# Mutating a nanobody against a tetratricopeptide repeat protein

The target is a tetratricopeptide repeat protein, or possibly one domain of it. Its binding site is mostly helical, with an exposed phenylalanine and a loop proline among acidic and basic side chains.

Target sequence: MSEFTAYAIDVASVNHEGVGTSIDGVLIDPNTLRPFINDEQAADRSMANGTPTDQVVIHMARGELALAGNLIAESRFEDPTNAHLRVLDTELTRLQGDFDRAINRLRKLVDEFSGTYYEPLMQHHLGMSFFAKGDYKAAVTRFRTALEQRQQMGSSQHLLNASAGCLRLAEERAQN

Starting nanobody: EVQLVESGGGLVQAGGSLRLSCVASGIDISNDFMAWYRQPPGNERDWVATIFKDRTKYADSVKGRFTVSRDNAKNTLYLQMNSLEPEDTATYYCWDFDETIWGQGTLVTVSS

In silico complex, binder last:
């Protein structure tokens, strides 16, 4: 079964600087769930060798949101119904600070793809937008749903770790 | 209720111009990935033009004659159609890829 997310958070490799991802050179800030570059040389190799979705995430991690947006647009023109690209557009919206718009769009994606292979991806990113907004209880609900669905589907260990890790981060925040 | 409503169609002579509007209600289409399609009589829907944020793309058959634009303040998508030809005769639909909804269409008839 193919993985559809461009990046996954690996909380098992958490260190003081960030949470690991499936893209060499890119970590996730556990306080904001924003991607950032921790190794420029590795990120350069990932950019050169990666898929368009990997390249989008690397642009996001570099704070190059206009470039990320341009690449998303080009990719969507070529594949307008692609679920992954629709989620990446909501990630861009989140990184631009429009959390409510990202949440509203992701709720509709969850409904549209309910019961399909893609639903856990959308639940997970919905959790990330709730987390960014500071609605940690809602984030917990979304990450728990994504984790349970990924367990039922037999998803890769990277995806399981991502949802479990984000769930733990959101639970810690919800208790404060 | 969420809906898209097209307007501005009608009968026009070849060489003329029309501007179509697609007004959204119940949703905010600001910067959405949207398109115009058209359905000639007795045929399937054909892609015409796409807009996403400030980027646009056009079918070869309309390049240079049609312009898609958006007014976020009015929650409205436009299609400016110039140098109309009889082959442009069709029902024109707007589509929002992110909300996955169609409008009901507006008929354009171009007479020779």
């Amino acid at each position: 079964m193919s993985e559809f997310t461009a990046y996954a958070i690996d909380v098992a490799s958490v260190n003081h600087e960030g949470v690991g991802t499936s893209i060499d050179g890119v970590l996730i800030d556990p306080n904001t769930l924003r991607p950032f570059i921790n190794d420029e040389q590795a990120a350069d190799r990932s950019m050169a060798n990666g898929t368009p979705t990997d390249q989008v995430v690397i642009h996001m991690a570099r704070g190059e949101l206009a470039l990320a947006g341009n690449l998303i647009a080009e990719s969507r023109f070529e594949d307008p119904t692609n679920a992954h690209l629709r989620v990446l557009d909501t990630e861009l919206t989140r990184l631009q600070g429009d959390f409510d718009r990202a949440i509203n769009r992701l709720r509709k994606l969850v409904d549209e793809f309910s019961g399909t292979y893609y639903e856990p991806l959308m639940q997970h990113h919905l959790g990330m937008s709730f987390f960014a907004k500071g609605d940690y209880k809602a984030a917990v609900t979304r990450f728990r749903t994504a984790l349970e669905q990924r367990q039922q589907m037999g998803s890769s260990q990277h995806l399981l770790n991502a949802s479990a890790g984000c769930l733990r981060l959101a639970e810690e925040r919800a208790q404060n | 209720e969420v809906q898209l409503v097209e307007s501005g169609g009608g009968l026009v002579q070849a060489g003329g111009s029309l501007r179509l509007s697609c007004v959204a209600s119940g949703i905010d289409i600001s910067n959405d990935f949207m398109a115009w399609y058209r359905q000639p009589p007795g045929n399937e829907r054909d892609w015409v033009a796409t807009i996403f944020k400030d980027r646009t793309k056009y079918a070869d058959s309309v390049k240079g004659r049609f312009t898609v634009s958006r007014d976020n303040a009015k929650n409205t998508l436009y299609l400016q159609m110039n140098s109309l030809e009889p082959e442009d005769t069709a029902t024109y639909y707007c589509w929002d890829f992110d909300e996955t909804i169609w409008g009901q269409g507006t008929l354009v008839t171009v007479s020779s």

Both chains are numbered sequentially, without an antibody numbering scheme. All structures and binding effects here are model predictions, not experimental findings. Each candidate mutates the working design, the best nanobody so far, and is compared with it.

## Asp98Glu

Asp98, in the nanobody's CDR3, forms salt bridges with target Arg76 and Arg105 and a backbone hydrogen bond with Arg86, close to the like-charged Asp89. The change is predicted to hurt binding, and no reliable complex emerges. Glutamate keeps the charge, so its extra length may be the problem.

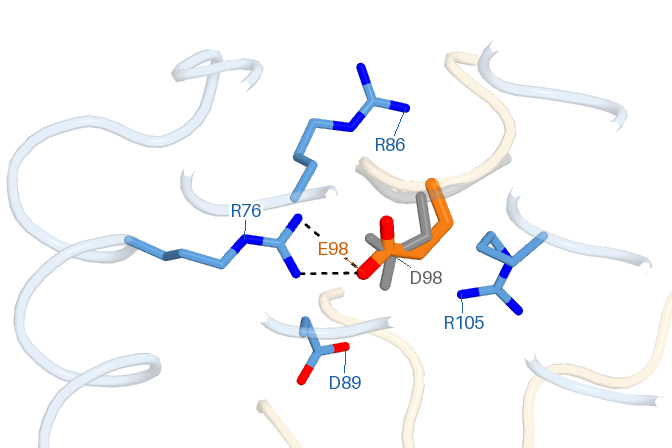
Asp98Glu near target Arg76, Arg86, Asp89 and Arg105, with the old side chain gray, the new one orange and target residues blue. These views use one predicted model apiece and draw its polar contacts as dashes; only those that persist from model to model count as bonds in the text.

## Thr56Trp

Thr56, in CDR2, has no consistent contact with the target. With tryptophan there, the nanobody is expected to bind less readily. Its placement becomes uncertain, and no lost contact at this position explains why.

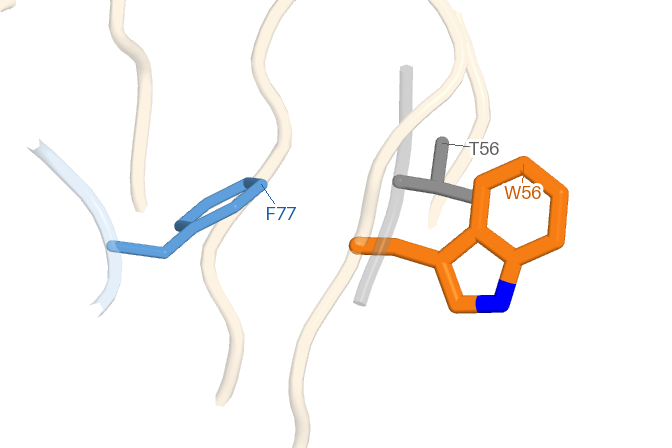
Thr56Trp beside target Phe77.

## Asp28Asn/Ser30Gln/Phe33Arg

In CDR1, Asp28 and Ser30 make backbone hydrogen bonds with target Arg101, and Asp28 adds a salt bridge. Phe33 rests against target Arg76, Phe77 and Pro80. The combination is likely a setback, with no dependable binding mode. Arginine near target Arg76 could be repelled, but the mutations cannot be judged separately here.

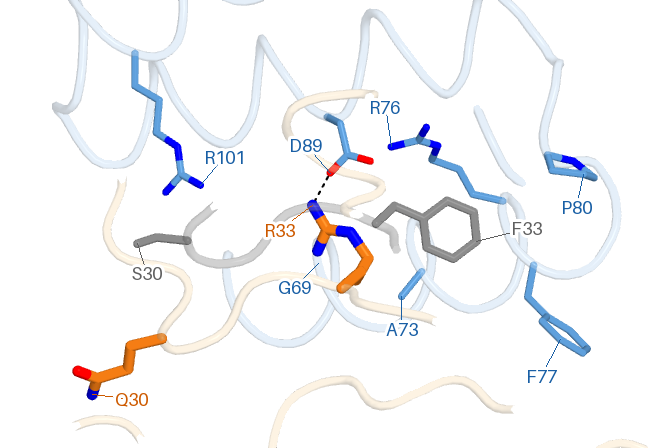
Phe33Arg and Ser30Gln with target Arg76, Phe77, Pro80 and Arg101.

## Asp28Asn

This candidate changes only Asp28, the partner of target Arg101. The prediction is a regression from the working design, and the complex is poorly defined. Asparagine keeps the size and drops the charge, though lost charge need not be the explanation.

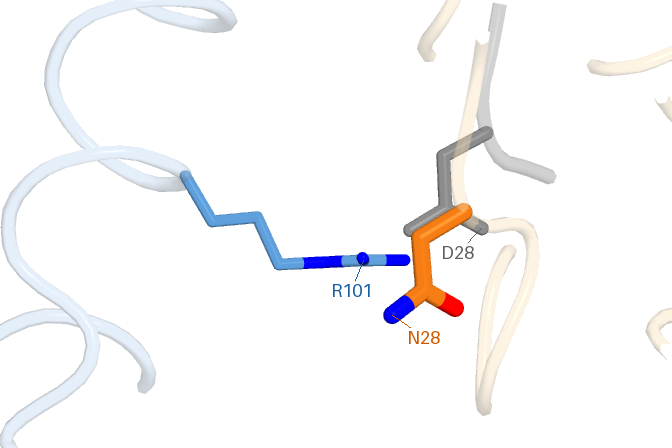
Asp28Asn beside target Arg101.

## Phe33Lys

Phe33 covers the target patch formed by Arg76, Phe77 and Pro80. Lysine is predicted to weaken binding and leaves the orientation unresolved. A flexible, charged chain is probably a poor substitute for a flat ring against phenylalanine and proline.

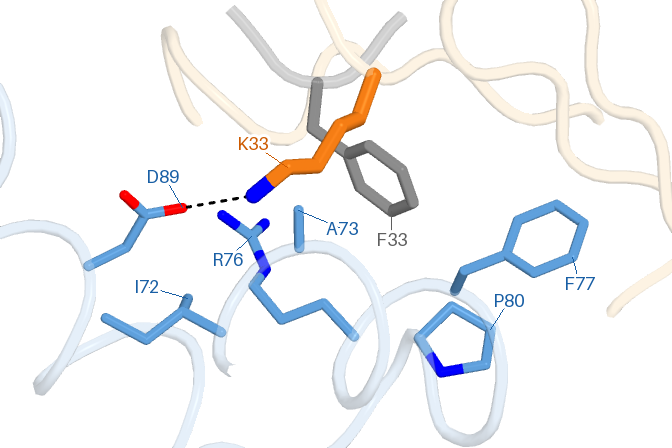
Phe33Lys with target Arg76, Phe77 and Pro80.

## Asp98Tyr

Asp98 sits among target Arg76, Arg86 and Arg105. The tyrosine variant is expected to bind less readily and finds no convincing placement. Together with the glutamate result, this suggests that the position needs a short acidic side chain.

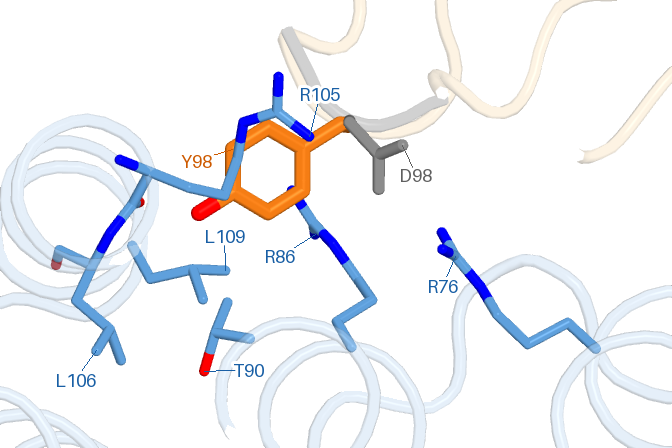
Asp98Tyr, overlaid on the earlier pose, with target Arg76, Arg86 and Arg105.

## Phe52Tyr/Lys53Leu/Thr100Asp

In CDR2, Phe52 lies against target Ala73, Phe77 and Asp89, and Lys53 pairs with Asp89. Thr100, in CDR3, grazes target Arg86 and Glu112. This set is likely a step back, and its complex is unreliable. Leucine cannot keep the salt bridge, although either other mutation may contribute.

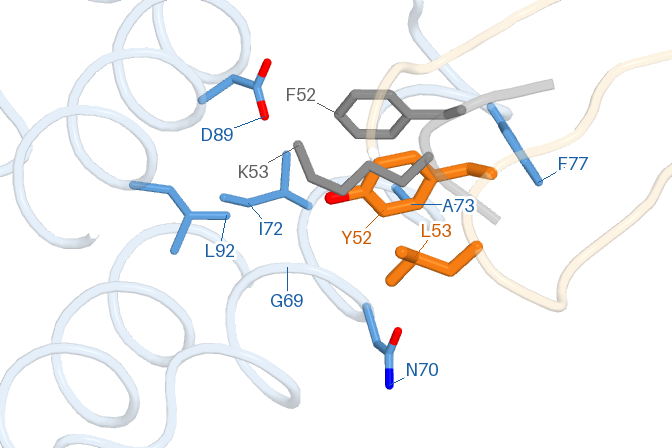
Phe52Tyr and Lys53Leu with target Ala73, Phe77 and Asp89.

## Asp28Thr/Phe52Asn/Lys53Arg

Here Asp28 contacts target Arg101, Phe52 meets Ala73, Phe77 and Asp89, and Lys53 bridges to Asp89. The prediction is a large improvement, and this candidate becomes the working design.

Thr28 keeps the backbone hydrogen bond without the salt bridge, so a charge there is not essential. Asn52 still touches target Ala73 and Phe77. Arg53 retains the Asp89 salt bridge and adds packing against target Gly69 and Leu92, while the nanobody's Arg55 gains contact with Ala73. A smaller residue at 52 and a longer one at 53 may seat CDR2 better, but no mutation can take sole credit.

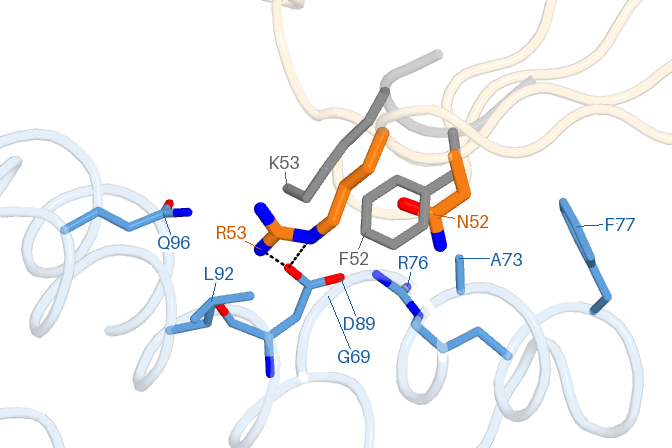
Phe52Asn and Lys53Arg with target Gly69, Ala73, Phe77, Asp89 and Leu92.

## Phe33Met/Asn52Tyr/Arg53Lys

Phe33 and Asn52 both touch target Phe77, while Arg53 reaches Gly69, Leu92 and Asp89. These changes are predicted to hurt binding badly, and no clear complex forms. They remove the ring at 33 and largely reverse the recent CDR2 changes, either of which could be costly.

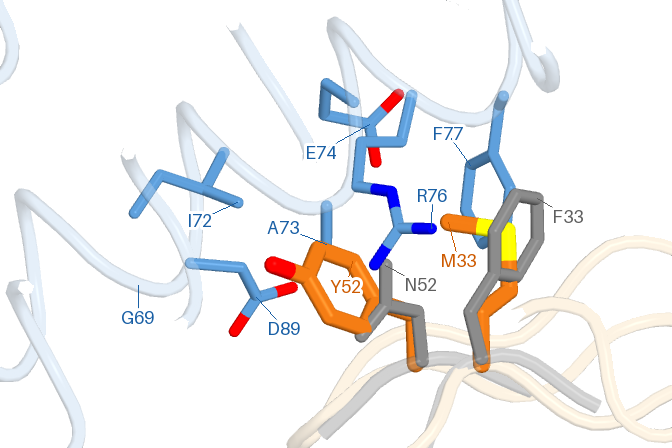
Asn52Tyr and Phe33Met, overlaid on the earlier pose, with target Ala73, Arg76, Phe77 and Asp89.

## Phe97Trp

Phe97, in CDR3, leans on target Pro80. With tryptophan, the nanobody is expected to bind less readily. The larger ring keeps Pro80 and reaches target Thr81, but the nanobody's Asp32 and Glu99 lose their salt bridges to Arg105. The added bulk may shift the loops, trading charge pairs for a little packing.

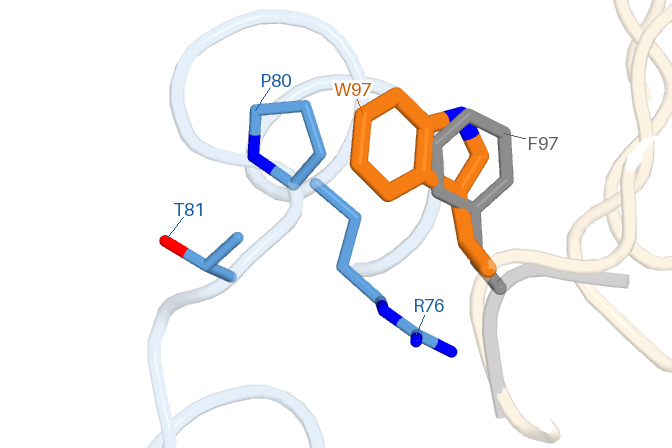
Phe97Trp with target Arg76, Pro80 and Thr81.

## Phe33Leu/Arg55Tyr/Phe97Met

Phe33 and Phe97 share target Pro80, and Arg55 in CDR2 lies along target Asn70, Ala73 and Phe77. The trio is likely a major setback, with no trustworthy placement. Hydrophobicity alone may not replace the rings' shape, though the loss of Arg55 could matter as much.

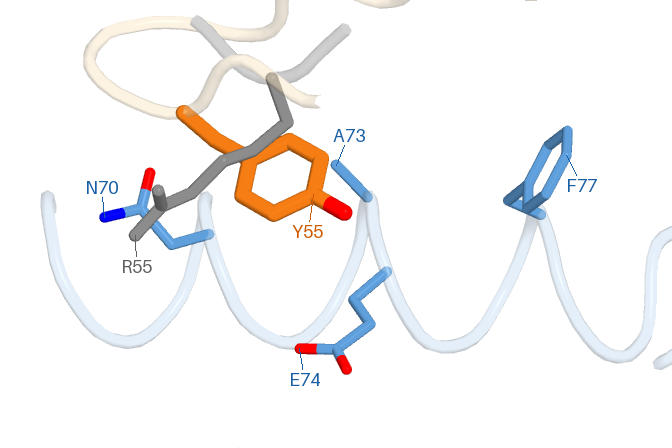
Arg55Tyr with target Asn70, Ala73, Glu74 and Phe77.

## Arg53Ser

Arg53 combines packing on target Gly69 and Leu92 with a salt bridge to Asp89. The prediction is a steep regression, and the binding mode becomes uncertain. Serine presumably lacks both the reach and the charge for this spot.

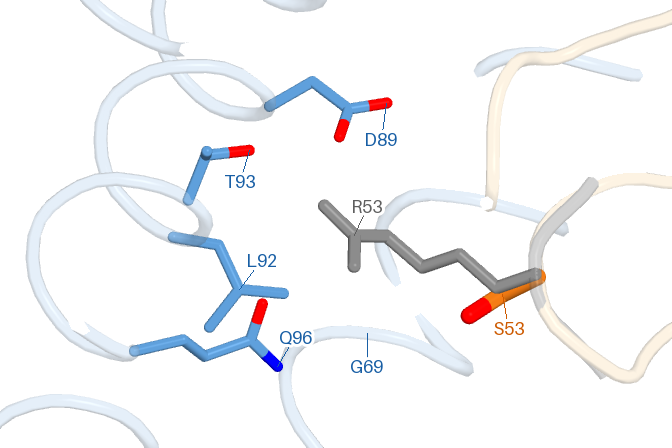
Arg53Ser, overlaid on the earlier pose, with target Gly69, Asp89 and Leu92.

## Arg53Leu

The same arginine, spanning target Gly69, Asp89 and Leu92, now becomes leucine. The change is predicted to hurt binding. Leu53 keeps only Gly69, while the nanobody's Arg55 loses target Ala73 and its Lys57 loses a salt bridge to Glu74. The penalty is milder than with serine, suggesting that nonpolar bulk does part of arginine's job.

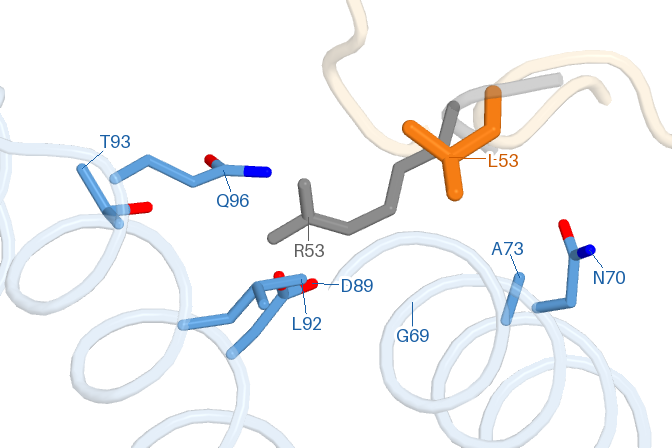
Arg53Leu with target Gly69, Asp89 and Leu92.

## Thr56Trp

In the current working design, Thr56 just brushes target Phe77. With tryptophan, the nanobody is expected to bind more readily, and the mutation is carried forward.

Trp56 itself still only brushes Phe77. Elsewhere, Arg53 gains a hydrogen bond to target Thr93, and Lys57 loses its salt bridge to Glu74. The benefit may come indirectly from the shape of CDR2, but the contacts do not settle it. The same mutation was unfavorable in the starting nanobody, so its effect depends on the background.

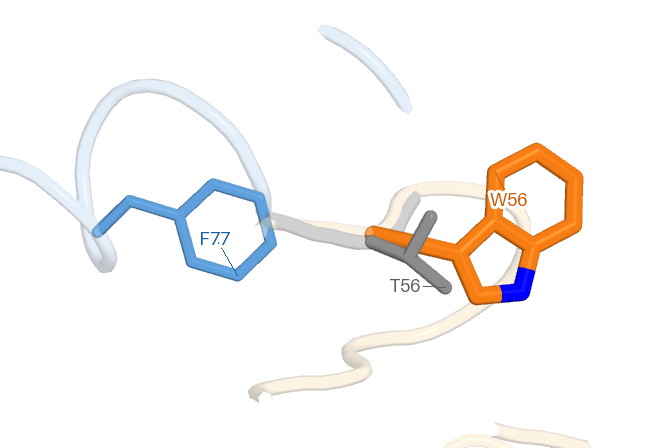
Thr56Trp next to target Phe77.

## Thr28Glu/Phe33Arg/Asp54Asn

Thr28 now only skims target Arg101 and Arg105, Phe33 holds its Arg76, Phe77 and Pro80 patch, and Asp54 in CDR2 has no regular partner. The combination is likely a severe setback, leaving the complex unresolved. Given the lysine result at 33, arginine there is a plausible but unproven cause.

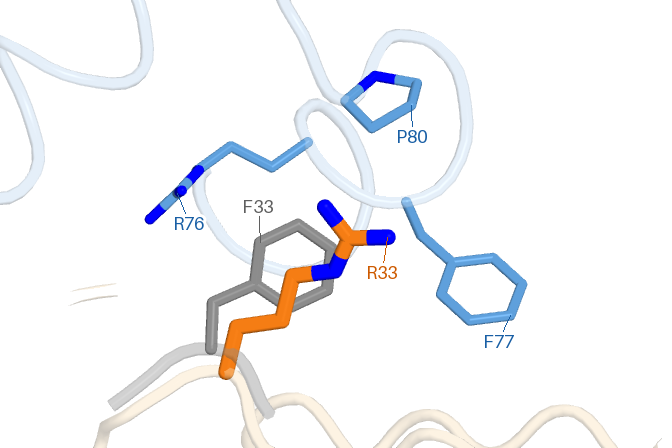
Phe33Arg with target Arg76, Phe77 and Pro80.

## Asn52Pro/Asp54Ser/Glu99Tyr

Asn52 sits against target Ala73 and Phe77, Asp54 makes no lasting contact, and Glu99 in CDR3 pairs with target Arg105. The prediction is a large regression, without a credible placement. Proline may distort CDR2 and tyrosine removes a charge pair, but their effects cannot be separated.

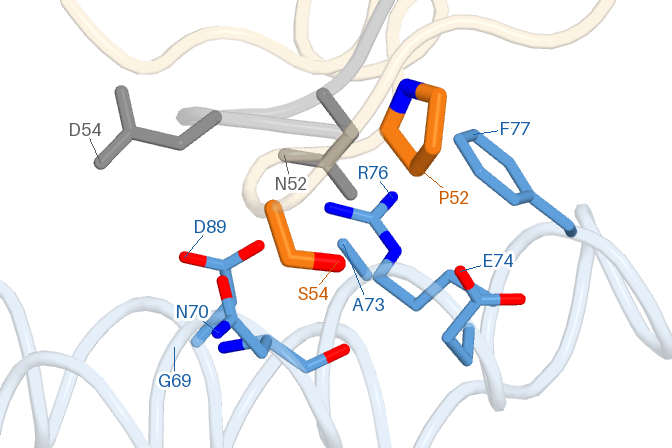
Asn52Pro and Asp54Ser, overlaid on the earlier pose, with target Ala73, Phe77 and Asp89.

## Asn52Gln/Lys57Val/Asp96Arg

Asn52 touches target Ala73 and Phe77, Lys57 in CDR2 also lies on Phe77, and the nanobody's Asp96 in CDR3 has no stable partner. The changes are predicted to hurt binding greatly, and the orientation is uncertain. Altered packing around Phe77 could be responsible, as could a new positive charge in a loop facing target arginines.

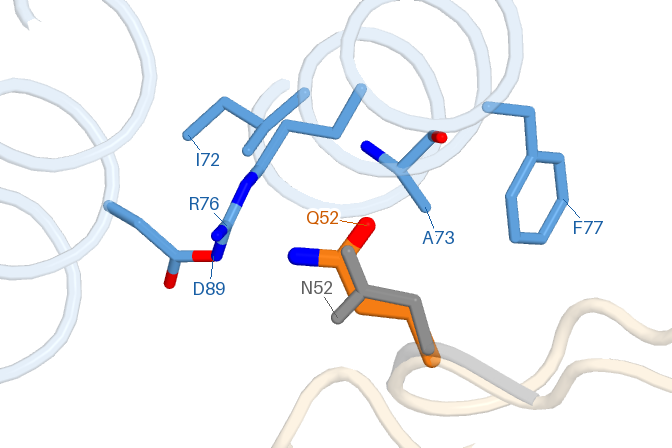
Asn52Gln, overlaid on the earlier pose, with target Ala73, Arg76, Phe77 and Asp89.

## Thr50Phe

Thr50, in CDR2, rests against target Phe77. With phenylalanine, the nanobody is expected to bind far more readily, and the mutation is kept.

Phe50 contacts both Phe77 and Pro80. Asn52 gains a hydrogen bond to target Asp89, while Asp98 gives up a salt bridge with Arg86. The ring probably fills out the nonpolar cluster that the nanobody's Phe33 and Phe97 form over this patch.

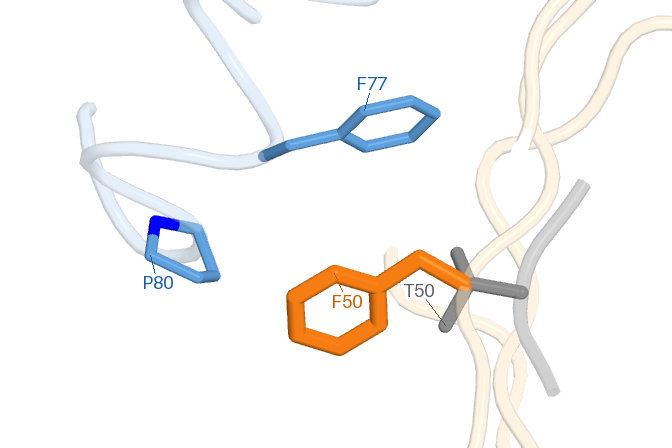
Thr50Phe with target Phe77 and Pro80.

## The resulting design

The best design carries Asp28Thr/Thr50Phe/Phe52Asn/Lys53Arg/Thr56Trp. It is predicted to bind far better than the starting nanobody, with a confidently modelled interface.

Final nanobody: EVQLVESGGGLVQAGGSLRLSCVASGITISNDFMAWYRQPPGNERDWVAFINRDRWKYADSVKGRFTVSRDNAKNTLYLQMNSLEPEDTATYYCWDFDETIWGQGTLVTVSS

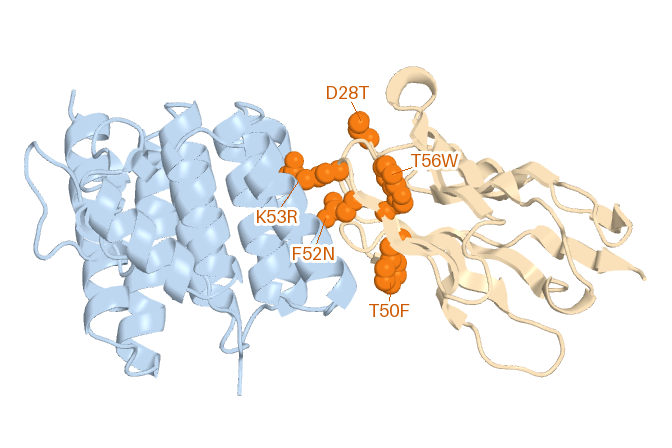
The whole final complex, with the target pale blue, the nanobody pale orange and side chains that differ from the start as orange spheres.

## What this target wants

The predictions favor aromatic cover for target Phe77 and Pro80, supplied by phenylalanines at nanobody positions 33, 50 and 97. Beside this cluster they favor a long, positive residue at 53, where arginine pairs with target Asp89, packs on Gly69 and Leu92, and hydrogen bonds to Thr93 and Gln96. The compact Asn52 also reaches Asp89, though it was never tested alone.

Complementary charges complete the modelled interface. The nanobody's Arg55 and Lys57 lie on target Phe77 and pair with Glu74 and Glu78, respectively. Its Asp32, Asp98 and Glu99 all meet target Arg105, with Asp32 also reaching Arg101 and Asp98 reaching Arg76. Thr28 and Ser30 add backbone hydrogen bonds with Arg101.

The predictions disfavor a positive charge at 33, shorter uncharged residues at 53, tryptophan at 97, and glutamate or tyrosine at 98. They favor tryptophan at 56 only in the already mutated background, so retest such peripheral changes when their neighbors change.